# Antibody Fv changes against a Caulobacter transcriptional regulator

The starting design was an antibody Fv that sat across a mostly helical face of a transcriptional regulator from an unclassified Caulobacter. All structures and outcomes here were computed, so experiments might show something different.

Target sequence: MPRRDDPGFDDDIVRFVVSDLRTVWALELLLLMKGAPDRVWTDVALTAELRANLGMVGEILKRLQTLGLAVCDGEGWAYRAANAELDALCARTEGAYRQKPFAMISLIGRGHDALRDLADAFRLKGKEP

Starting design: VH: EVQLVESGGGLVQPGGSLRLSCAASGFTISSSFIHWVRQAPGKGLEWVAYINPRTGFTSYADSVKGRFTISADTSKNTAYLQMNSLRAEDTAVYYCARGYVDMDSGYDAYIDYWGQGTLVTVSS VL: DIQMTQSPSSLSASVGDRVTITCRASQSIGNYLAWYQQKPGKAPKLLIYSATSLQSGVPSRFSGSRSGTDFTLTISSLQPEDFATYYCQQLHDMESNTFGQGTKVEIK

The predicted pose of the binder on its target:
Amino acid sequence: MPRRDDPGFDDDIVRFVVSDLRTVWALELLLLMKGAPDRVWTDVALTAELRANLGMVGEILKRLQTLGLAVCDGEGWAYRAANAELDALCARTEGAYRQKPFAMISLIGRGHDALRDLADAFRLKGKEP
Amino acid sequence: EVQLVESGGGLVQPGGSLRLSCAASGFTISSSFIHWVRQAPGKGLEWVAYINPRTGFTSYADSVKGRFTISADTSKNTAYLQMNSLRAEDTAVYYCARGYVDMDSGYDAYIDYWGQGTLVTVSS
Amino acid sequence: DIQMTQSPSSLSASVGDRVTITCRASQSIGNYLAWYQQKPGKAPKLLIYSATSLQSGVPSRFSGSRSGTDFTLTISSLQPEDFATYYCQQLHDMESNTFGQGTKVEIK
């Protein structure tokens, strides 16, 4: 089993940030909303706050909703964890990011590229004559 | 053209307070992390704190936790270090520094630019 | 906590010498290590990031290497302008002690 030589993060945090969130933008959007739990956000306001782009923010919000981490009530978006275990995972992920921000940023970037490389290798094997 | 300029240093009595400013130009602070690093006279470098100005997330060295507060005002492109309950061992030159991060790729994250520093002297 | 042990604390060398400075981390920090040069009265300047990557504008006589938790800054041919103090910094755990204690390089 290929394992990262990264001593800093629990396996469930690694799966969460690499496989579910996938980008540093998604992690920061999630934590921005989690840090203001009483605020309801428009996608435009989130885009401005993160200095991101609207299309990316919209895609991330839908992913967070599918993951059970955000809700939309027609007027805006808010952090809402579907269960206590997921809320605790987000809290532990927040703590890990505060302590080791550069390691987490790099983990997410390398993890994303590793998934892309695997998909490319699978595509090439599937098209061999 | 990336510049960081610290100000607000000076002489203060033990138990006193000071607020340092770090004015940034040539980049938008919300695109990066901002750090404070200090250096006591004749001594080495000591990391103090960081802020992510986009989210407001902060972290502190144990030696200053509970006494210092880092903050940012993105509308002024400026970070601050509020220093309370100052002690003689807090005497140092205080640098602010940019923590570069490539948010799209995530591959590169490091401290690349430093200000010239501002001296804080804590003496009775 | 992560301890960074930098050695030597000082050295004297002649122009043209190969100089090696070492930092050891008390536990794994991956490639999250940077090297800085600081001249008297000046702010630190980044030389090497991510353990081995040369910062833009830094002369190629500077290089960084890693073996496990041992990190090395090398100056292949020391120049008069390289008189300075050099620091390593781990960037893996920001709440730990991040900097080595420094190495003062004096030109004979």
């Amino acid at each position: 089993m290929p394992r990262r030589d990264d001593p800093g993060f629990d396996d469930d945090i690694v799966r969460f940030v690499v496989s579910d969130l996938r980008t540093v933008w998604a992690l920061e959007l999630l934590l921005l909303m989690k840090g203001a739990p009483d605020r309801v956000w428009t996608d435009v306001a989130l885009t401005a706050e993160l200095r991101a782009n609207l299309g990316m923010v919209g895609e991330i919000l839908k992913r967070l909703q599918t993951l059970g981490l955000a809700v939309c009530d027609g007027e805006g978006w808010a952090y809402r964890a579907a269960n206590a275990e997921l809320d605790a995972l987000c809290a532990r992920t927040e703590g890990a990011y505060r302590q080791k921000p550069f390691a987490m940023i790099s983990l997410i970037g390398r993890g994303h590229d590793a998934l892309r490389d695997l998909a490319d290798a699978f595509r090439l094997k599937g098209k061999e004559p | 053209e990336v510049q960081l300029v610290e100000s607000g240093g000076g002489l203060v009595q033990p138990g006193g307070s000071l607020r340092l400013s770090c004015a940034a130009s040539g980049f938008t602070i919300s695109s990066s992390f901002i750090h404070w690093v200090r250096q006591a006279p004749g001594k080495g470098l000591e990391w103090v704190a960081y802020i992510n100005p986009r989210t407001g997330f902060t972290s502190y060295a144990d030696s200053v936790k509970g006494r210092f507060t880092i903050s940012a005002d993105t509308s002024k492109n400026t970070a601050y270090l509020q220093m309370n309950s100052l002690r003689a061992e807090d005497t140092a030159v205080y640098y602010c520094a940019r923590g570069y991060v490539d948010m799209d790729s995530g591959y590169d994250a490091y401290i690349d630019y430093w200000g010239q520093g501002t001296l804080v002297t804590v003496s009775s | 906590d992560i301890q960074m042990t930098q050695s030597p604390s000082s050295l004297s060398a002649s122009v043209g010498d190969r100089v090696t400075i070492t930092c050891r981390a008390s536990q794994s920090i991956g490639n999250y290590l940077a090297w800085y040069q600081q001249k008297p009265g000046k702010a630190p300047k980044l030389l090497i990031y991510s353990a081995t990557s040369l910062q833009s504008g830094v002369p190629s006589r500077f290089s960084g290497s890693r073996s496990g938790t041992d990190f090395t800054l090398t100056i292949s041919s020391l120049q008069p302008e390289d008189f300075a103090t050099y620091y390593c910094q781990q960037l893996h755990d920001m709440e730990s002690n991040t900097f080595g204690q420094g190495t003062k390089v004096e030109i004979k």

Numbering ran sequentially along each chain. Heavy-chain CDR-H2 met target Glu28 and Arg98, while CDR-H3 reached from target Val24 and Trp25 to the helix bearing Phe102 and Ile105. Light-chain CDR-L3 lay along target Gln99 to Phe102, with CDR-L1 beside target Ala103 and Ser106. Each mutant was made from, and compared with, the best design so far, called the incumbent.

1. Changing heavy-chain arginine 54 to histidine, aspartate 104 to phenylalanine and glycine 106 to tyrosine gave a mutant that ranked far worse. The original residues had made, respectively, a salt bridge with target Glu28, a hydrogen bond to target Trp25 and a backbone hydrogen bond with target Ser106. The mutant could not be placed reliably, and no single change could be blamed.

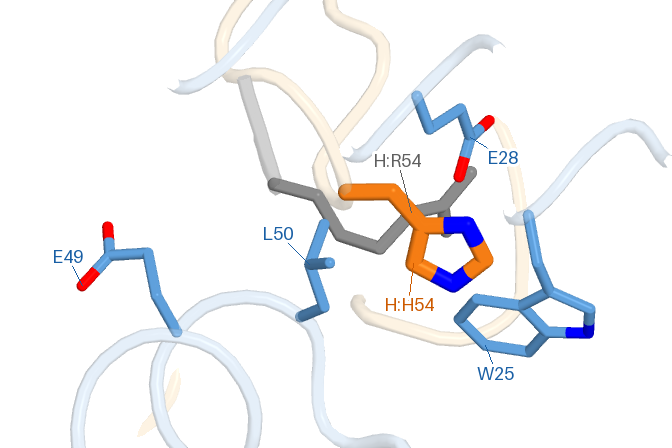
Heavy-chain arginine 54 (gray) to histidine (orange), with target Trp25, Glu28, Glu49 and Leu50 (blue). Each close-up shows one of several predicted models, with close polar atoms joined by dashes; the text counts only contacts that most of the models share.

2. Light-chain tyrosine 32 to serine scored far below the incumbent. The tyrosine had rested against target Ala103 and Ser106 and hydrogen-bonded to Ser106 and Arg110. No dependable pose emerged, but serine was probably too small to cover that stretch of helix.

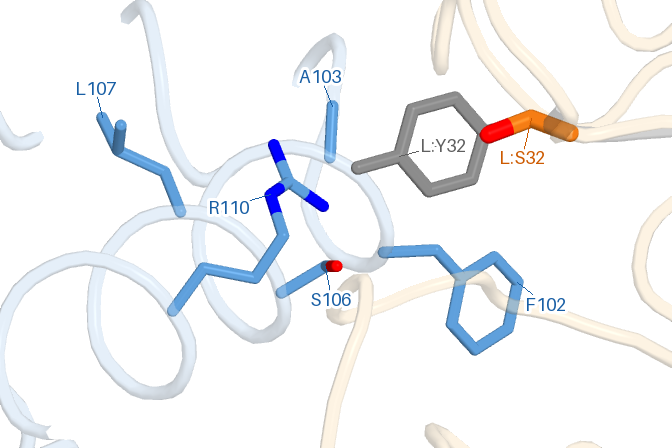
Light-chain tyrosine 32 to serine, overlaid on the earlier pose, near target Ala103, Ser106 and Arg110.

3. With heavy-chain tyrosine 100 changed to phenylalanine, valine 101 to threonine and aspartate 104 to leucine, predicted affinity was much lower. Heavy-chain Tyr100 had only grazed target Phe102, whereas Val101 had leaned on target Ile105. Threonine is more polar than valine, and leucine's side chain cannot hydrogen-bond to target Trp25. Either might have mattered, but the new pose was too uncertain to tell.

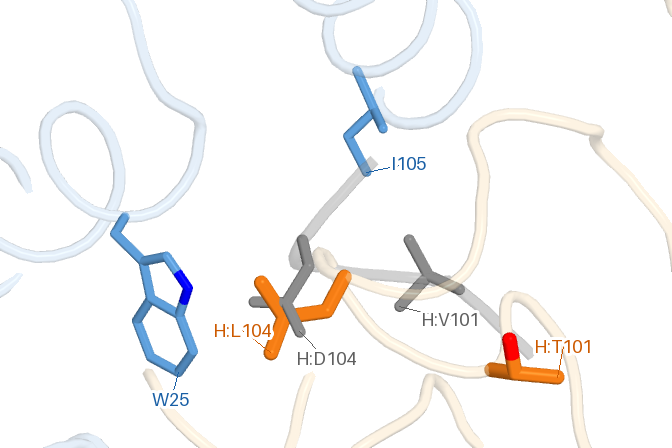
Heavy-chain valine 101 to threonine and aspartate 104 to leucine, with target Trp25 and Ile105.

4. Light-chain histidine 92 to tyrosine ranked better and became the incumbent. Histidine had lain against target Pro7 and Lys100. Tyrosine kept those contacts, reached target Ala103, and hydrogen-bonded to Lys100 and the Pro7 backbone. In this background, the longer side chain seemed to bridge the target's N-terminal loop and the nearby helix more fully.

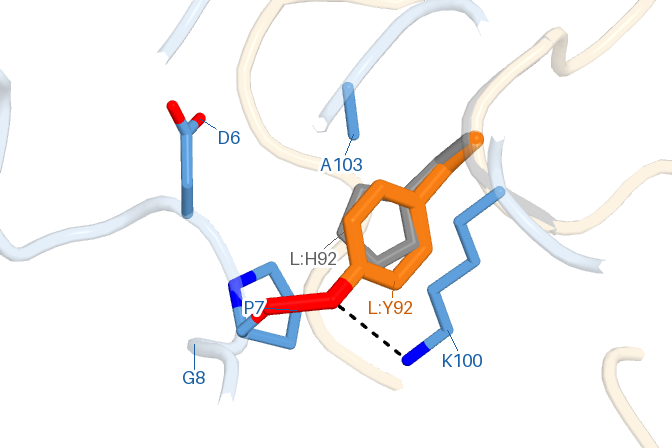
Light-chain histidine 92 to tyrosine, with target Pro7, Lys100 and Ala103.

5. Heavy-chain phenylalanine 57 to tyrosine scored about level with the incumbent and was not kept. The ring stayed on target Leu31, Glu94 and Tyr97, adding contact with Arg98 and a hydrogen bond to Glu94. That bond may only have replaced bonds to water.

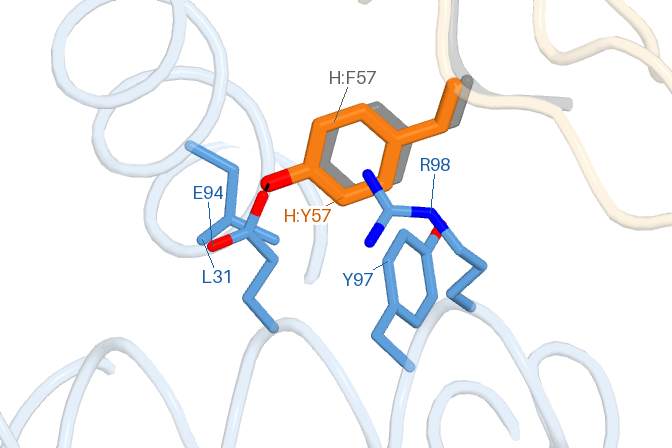
Heavy-chain phenylalanine 57 to tyrosine, among target Leu31, Glu94, Tyr97 and Arg98.

6. The mutant changing light-chain tyrosine 92 to asparagine ranked lower. Asparagine merely brushed target Pro7, Gln99, Lys100 and Ala103, without tyrosine's packing or hydrogen bonds. A short polar side chain apparently could not span the gap that a ring had filled.

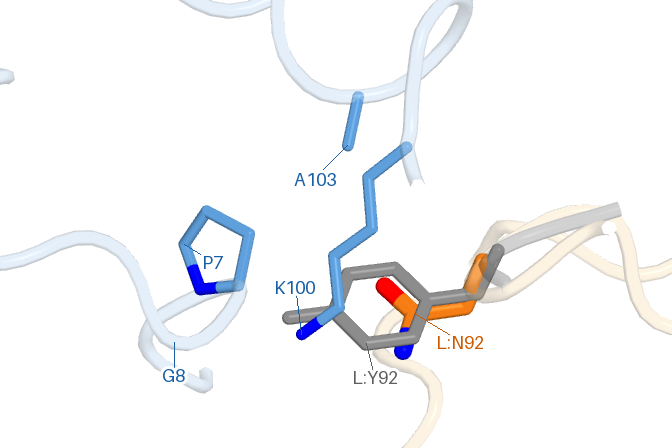
Light-chain tyrosine 92 to asparagine, with target Pro7, Lys100 and Ala103.

7. Heavy-chain threonine 55 to isoleucine scored far above the incumbent and replaced it. Threonine had packed only against target Glu28, while isoleucine also reached target Leu32 and Tyr97. Trading a hydroxyl for more hydrocarbon likely let CDR-H2 bury the nonpolar patch beside the glutamate.

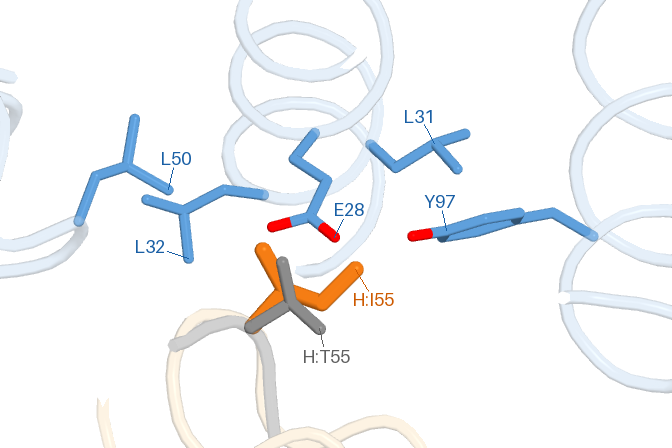
Heavy-chain threonine 55 to isoleucine, near target Glu28, Leu32 and Tyr97.

8. Together, heavy-chain arginine 54 to serine, isoleucine 55 to tyrosine and methionine 103 to phenylalanine ranked far worse. Serine replaced the salt bridge to target Glu28 with a hydrogen bond, and tyrosine lost target Leu32 and Tyr97. Phenylalanine kept target Val24 but exchanged Trp25 and Glu28 for Ile105. Some light-chain contacts shifted too. The missing charge and the bulky rings could each have contributed.

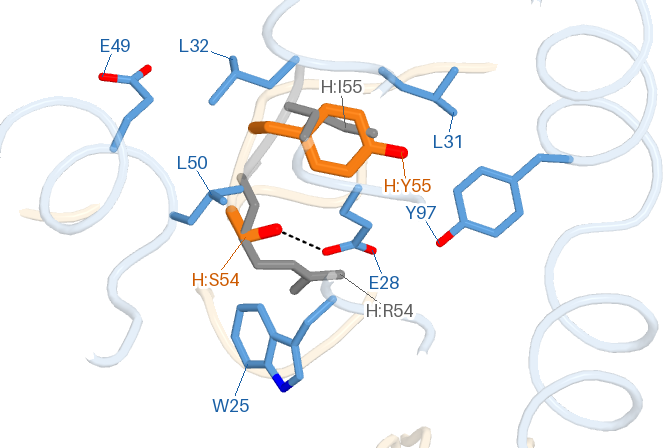
Heavy-chain isoleucine 55 to tyrosine and arginine 54 to serine, near target Glu28, Leu32 and Tyr97.

9. Light-chain tyrosine 32 to phenylalanine left predicted affinity about the same, and the incumbent stayed. The ring still covered target Ala103 and Ser106 and now met Phe102. The tyrosine's starting hydrogen bonds were already absent in the incumbent, so the ring appeared to matter more than the hydroxyl.

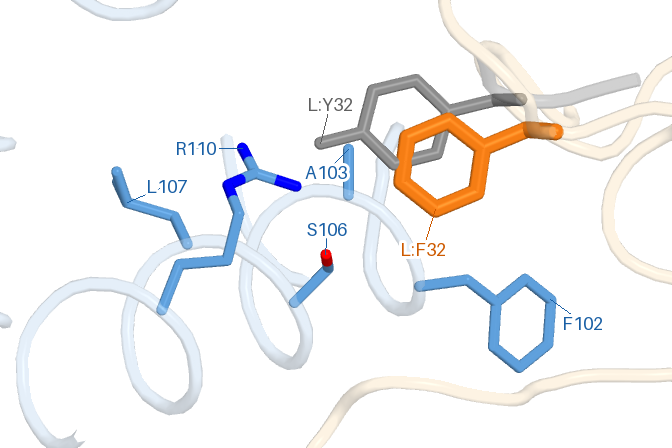
Light-chain tyrosine 32 to phenylalanine, with target Phe102, Ala103 and Ser106.

10. A mutant combining heavy-chain aspartate 104 to serine and serine 105 to isoleucine with light-chain aspartate 93 to proline ranked much lower. Heavy-chain position 104 lost its hydrogen bond to target Trp25, while position 105 still only skimmed target Gly109. Proline gave up the hydrogen bond to target Gln99 and most contact with Gln99 and Lys100. Heavy-chain Thr58 also lost its backbone bond to target Arg98, although light-chain Tyr92 regained one to target Pro7. The combined polar losses were a plausible cause.

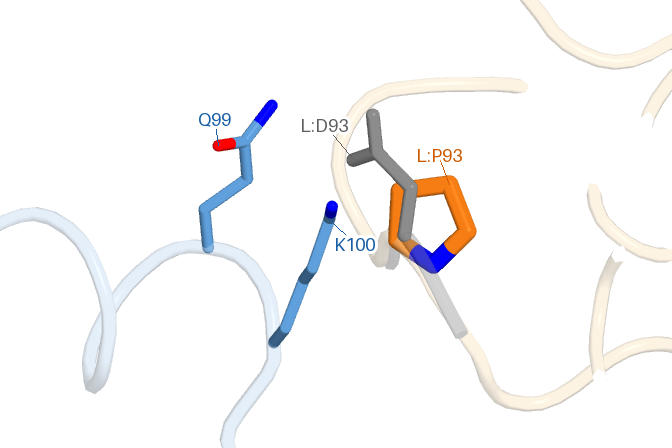
Light-chain aspartate 93 to proline, beside target Gln99 and Lys100.

11. Heavy-chain phenylalanine 57 to leucine and glycine 99 to asparagine, with light-chain tyrosine 32 to phenylalanine, gave higher predicted affinity, and all three were carried forward. Leucine kept target Tyr97 and Arg98 but released Glu94 and Leu31. Heavy-chain Ile55 took up target Leu31, and heavy-chain Arg54 regained target Leu50. Asparagine pressed against target Phe102 where glycine had made no lasting contact, and light-chain Phe32 reached the same ring. The light-chain change had been neutral alone, which suggested that the gain needed at least one of the heavy-chain changes.

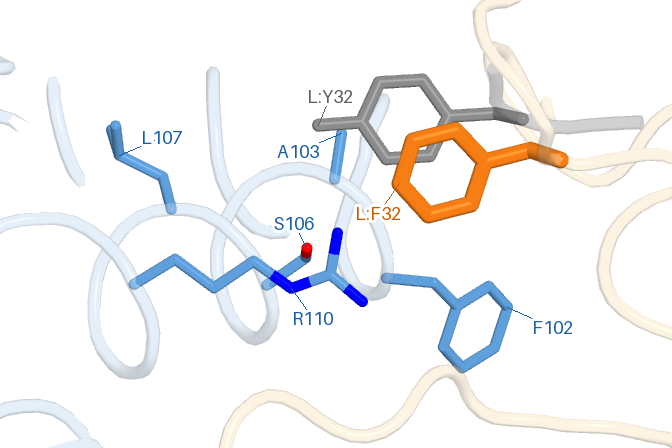
Light-chain tyrosine 32 to phenylalanine, beside target Phe102, Ala103 and Ser106.

12. Reverting light-chain tyrosine 92 to histidine ranked about the same, so tyrosine stayed. Histidine touched target Pro7 and Lys100 but lacked the Pro7 backbone bond and the Ala103 contact. The contacts did not explain why tyrosine's earlier advantage had faded; it may have depended on the rest of the interface.

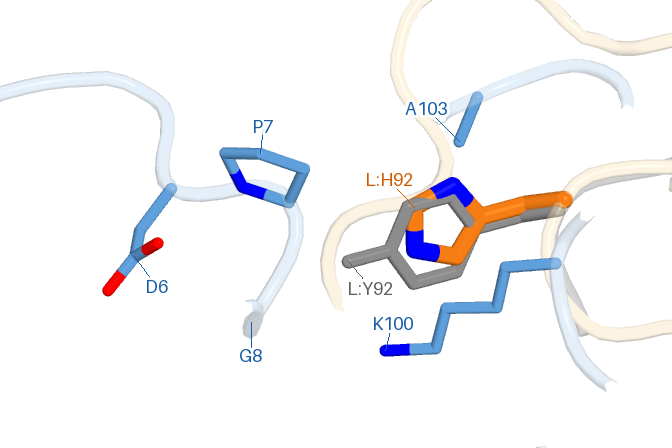
Light-chain tyrosine 92 to histidine, with target Pro7, Lys100 and Ala103.

13. Heavy-chain isoleucine 55 to leucine scored on a par with the incumbent and was not adopted. Both side chains lay against target Glu28, Leu31 and Leu32, suggesting that size and nonpolar character counted for more than the branch point.

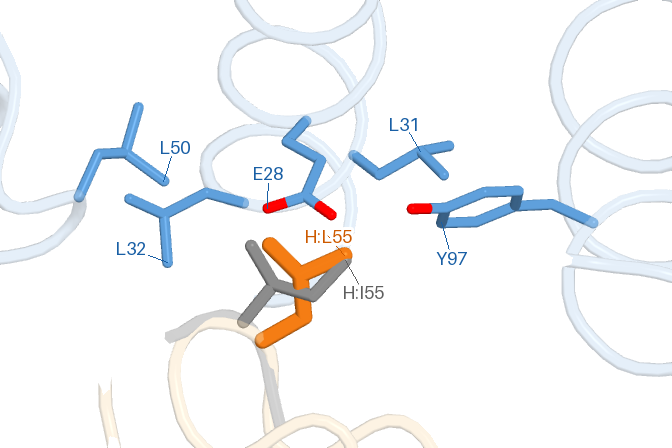
Heavy-chain isoleucine 55 to leucine, near target Glu28, Leu31 and Leu32.

14. After light-chain aspartate 93 was changed to serine, predicted affinity was essentially unchanged, and aspartate remained. Serine kept target Lys100 but lost the packing and hydrogen bond at Gln99, while heavy-chain Phe33 picked up target Ile105. That bond seemed dispensable, hinting that mutant 10 had suffered from proline's backbone constraints or its heavy-chain changes.

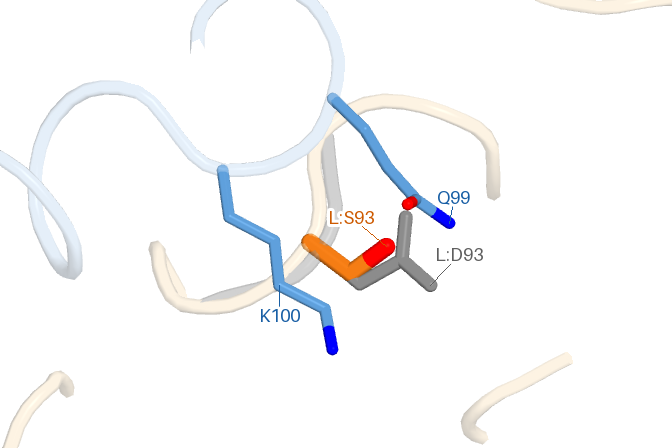
Light-chain aspartate 93 to serine, beside target Gln99 and Lys100.

15. Heavy-chain serine 59 to aspartate ranked about even and was set aside. Aspartate settled against target Arg98, which serine had scarcely reached, and heavy-chain Phe33 again gained target Ile105. The opposite charges formed no salt bridge, perhaps explaining the lack of benefit.

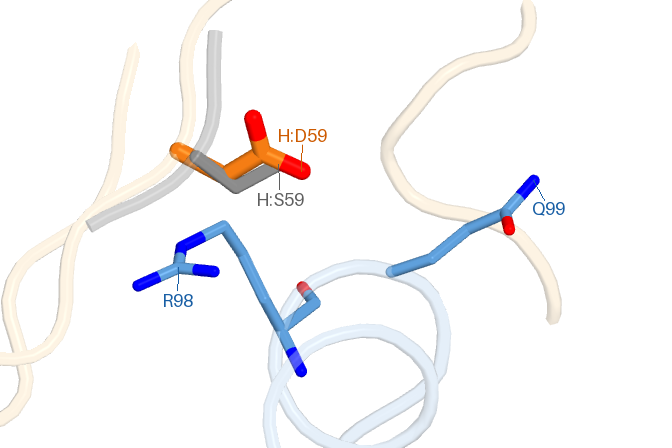
Heavy-chain serine 59 to aspartate, with target Arg98 and Gln99.

16. Heavy-chain serine 105 to tyrosine, plus light-chain serine 28 to isoleucine and leucine 91 to phenylalanine, scored close to the incumbent, which stayed. The tyrosine and isoleucine only grazed target Gly109 and Asp5, respectively. Phenylalanine met target Phe102 as leucine had, and heavy-chain Phe33 gained target Ile105. The added bulk apparently found little new surface to bury.

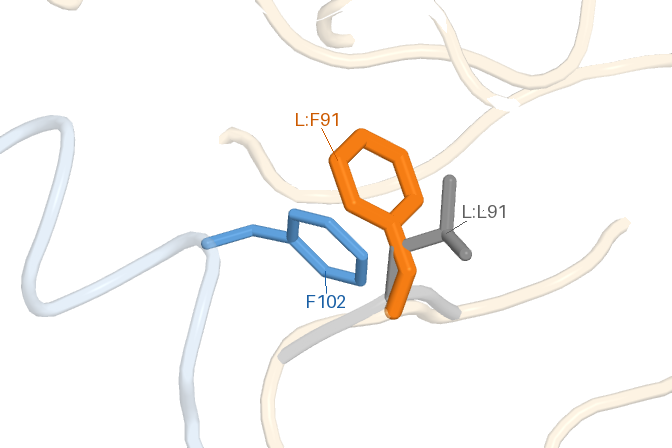
Light-chain leucine 91 to phenylalanine, beside target Phe102.

17. Heavy-chain asparagine 52 to tyrosine and serine 59 to glutamate, with light-chain phenylalanine 32 to isoleucine, scored far below the incumbent. Tyrosine kept the hydrogen bond to target Glu28 and added packing there, while glutamate hardly reached target Arg98 and Gln99. Isoleucine held target Phe102 and Ala103 but lost Ser106. The heavy chain also gained contacts with target Trp25, Tyr97 and Gly109, so contacts explained the drop poorly. Crowding near target Glu28 or loss of the light-chain ring were possible causes.

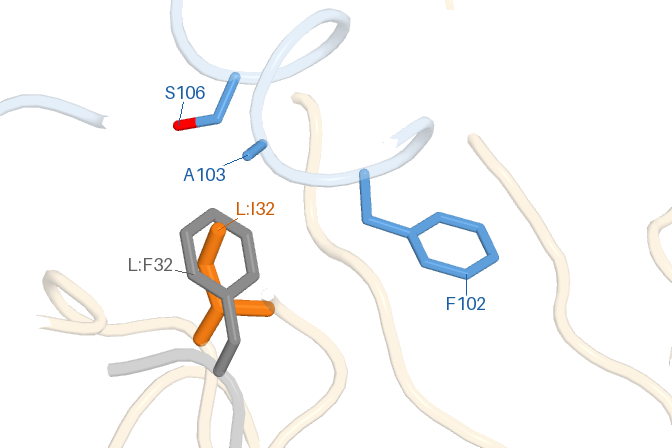
Light-chain phenylalanine 32 to isoleucine, with target Phe102, Ala103 and Ser106.

The best design overall was mutant 11, which ranked far better than the start and had a confidently predicted interface. It carried heavy-chain threonine 55 to isoleucine, phenylalanine 57 to leucine and glycine 99 to asparagine, along with light-chain tyrosine 32 to phenylalanine and histidine 92 to tyrosine.

Final design: VH: EVQLVESGGGLVQPGGSLRLSCAASGFTISSSFIHWVRQAPGKGLEWVAYINPRIGLTSYADSVKGRFTISADTSKNTAYLQMNSLRAEDTAVYYCARNYVDMDSGYDAYIDYWGQGTLVTVSS VL: DIQMTQSPSSLSASVGDRVTITCRASQSIGNFLAWYQQKPGKAPKLLIYSATSLQSGVPSRFSGSRSGTDFTLTISSLQPEDFATYYCQQLYDMESNTFGQGTKVEIK

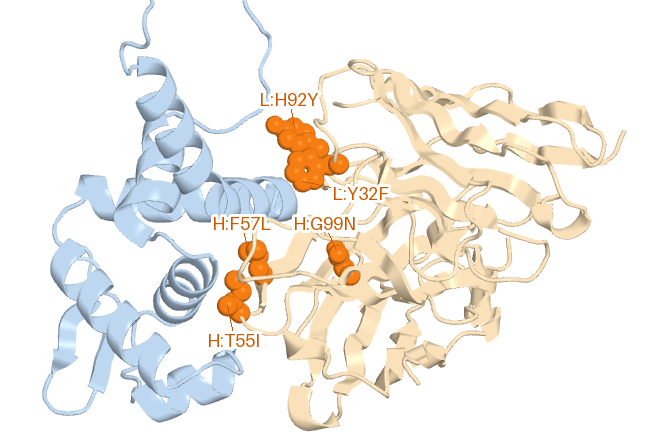
The final complex, with the target pale blue, the binder pale orange and side chains differing from the start as orange spheres.

Around target Glu28, Leu31 and Leu32, the predictions favored isoleucine or leucine at heavy-chain 55, with heavy-chain Asn52 and Arg54 retained as polar partners for the glutamate. Along target Lys100 to Ser106, they favored rings: phenylalanine or tyrosine at light-chain 32, and tyrosine at light-chain 92, where histidine later did as well. The best design surrounded target Phe102 with mostly nonpolar residues, including heavy-chain Phe33 and Val101 and light-chain Leu91 and Met94. Heavy-chain Asn99 joined that group, though it was tested only alongside other changes.

The predictions disfavored small polar replacements for the light-chain rings. Combinations that removed heavy-chain Asn52, Arg54, Met103 or Asp104, the partners of target Glu28 and Trp25, or put proline at light-chain 93, all ranked far worse, although none of those changes was isolated. Extra polar groups at heavy-chain 57 and 59 and extra bulk at the rim brought no predicted gain.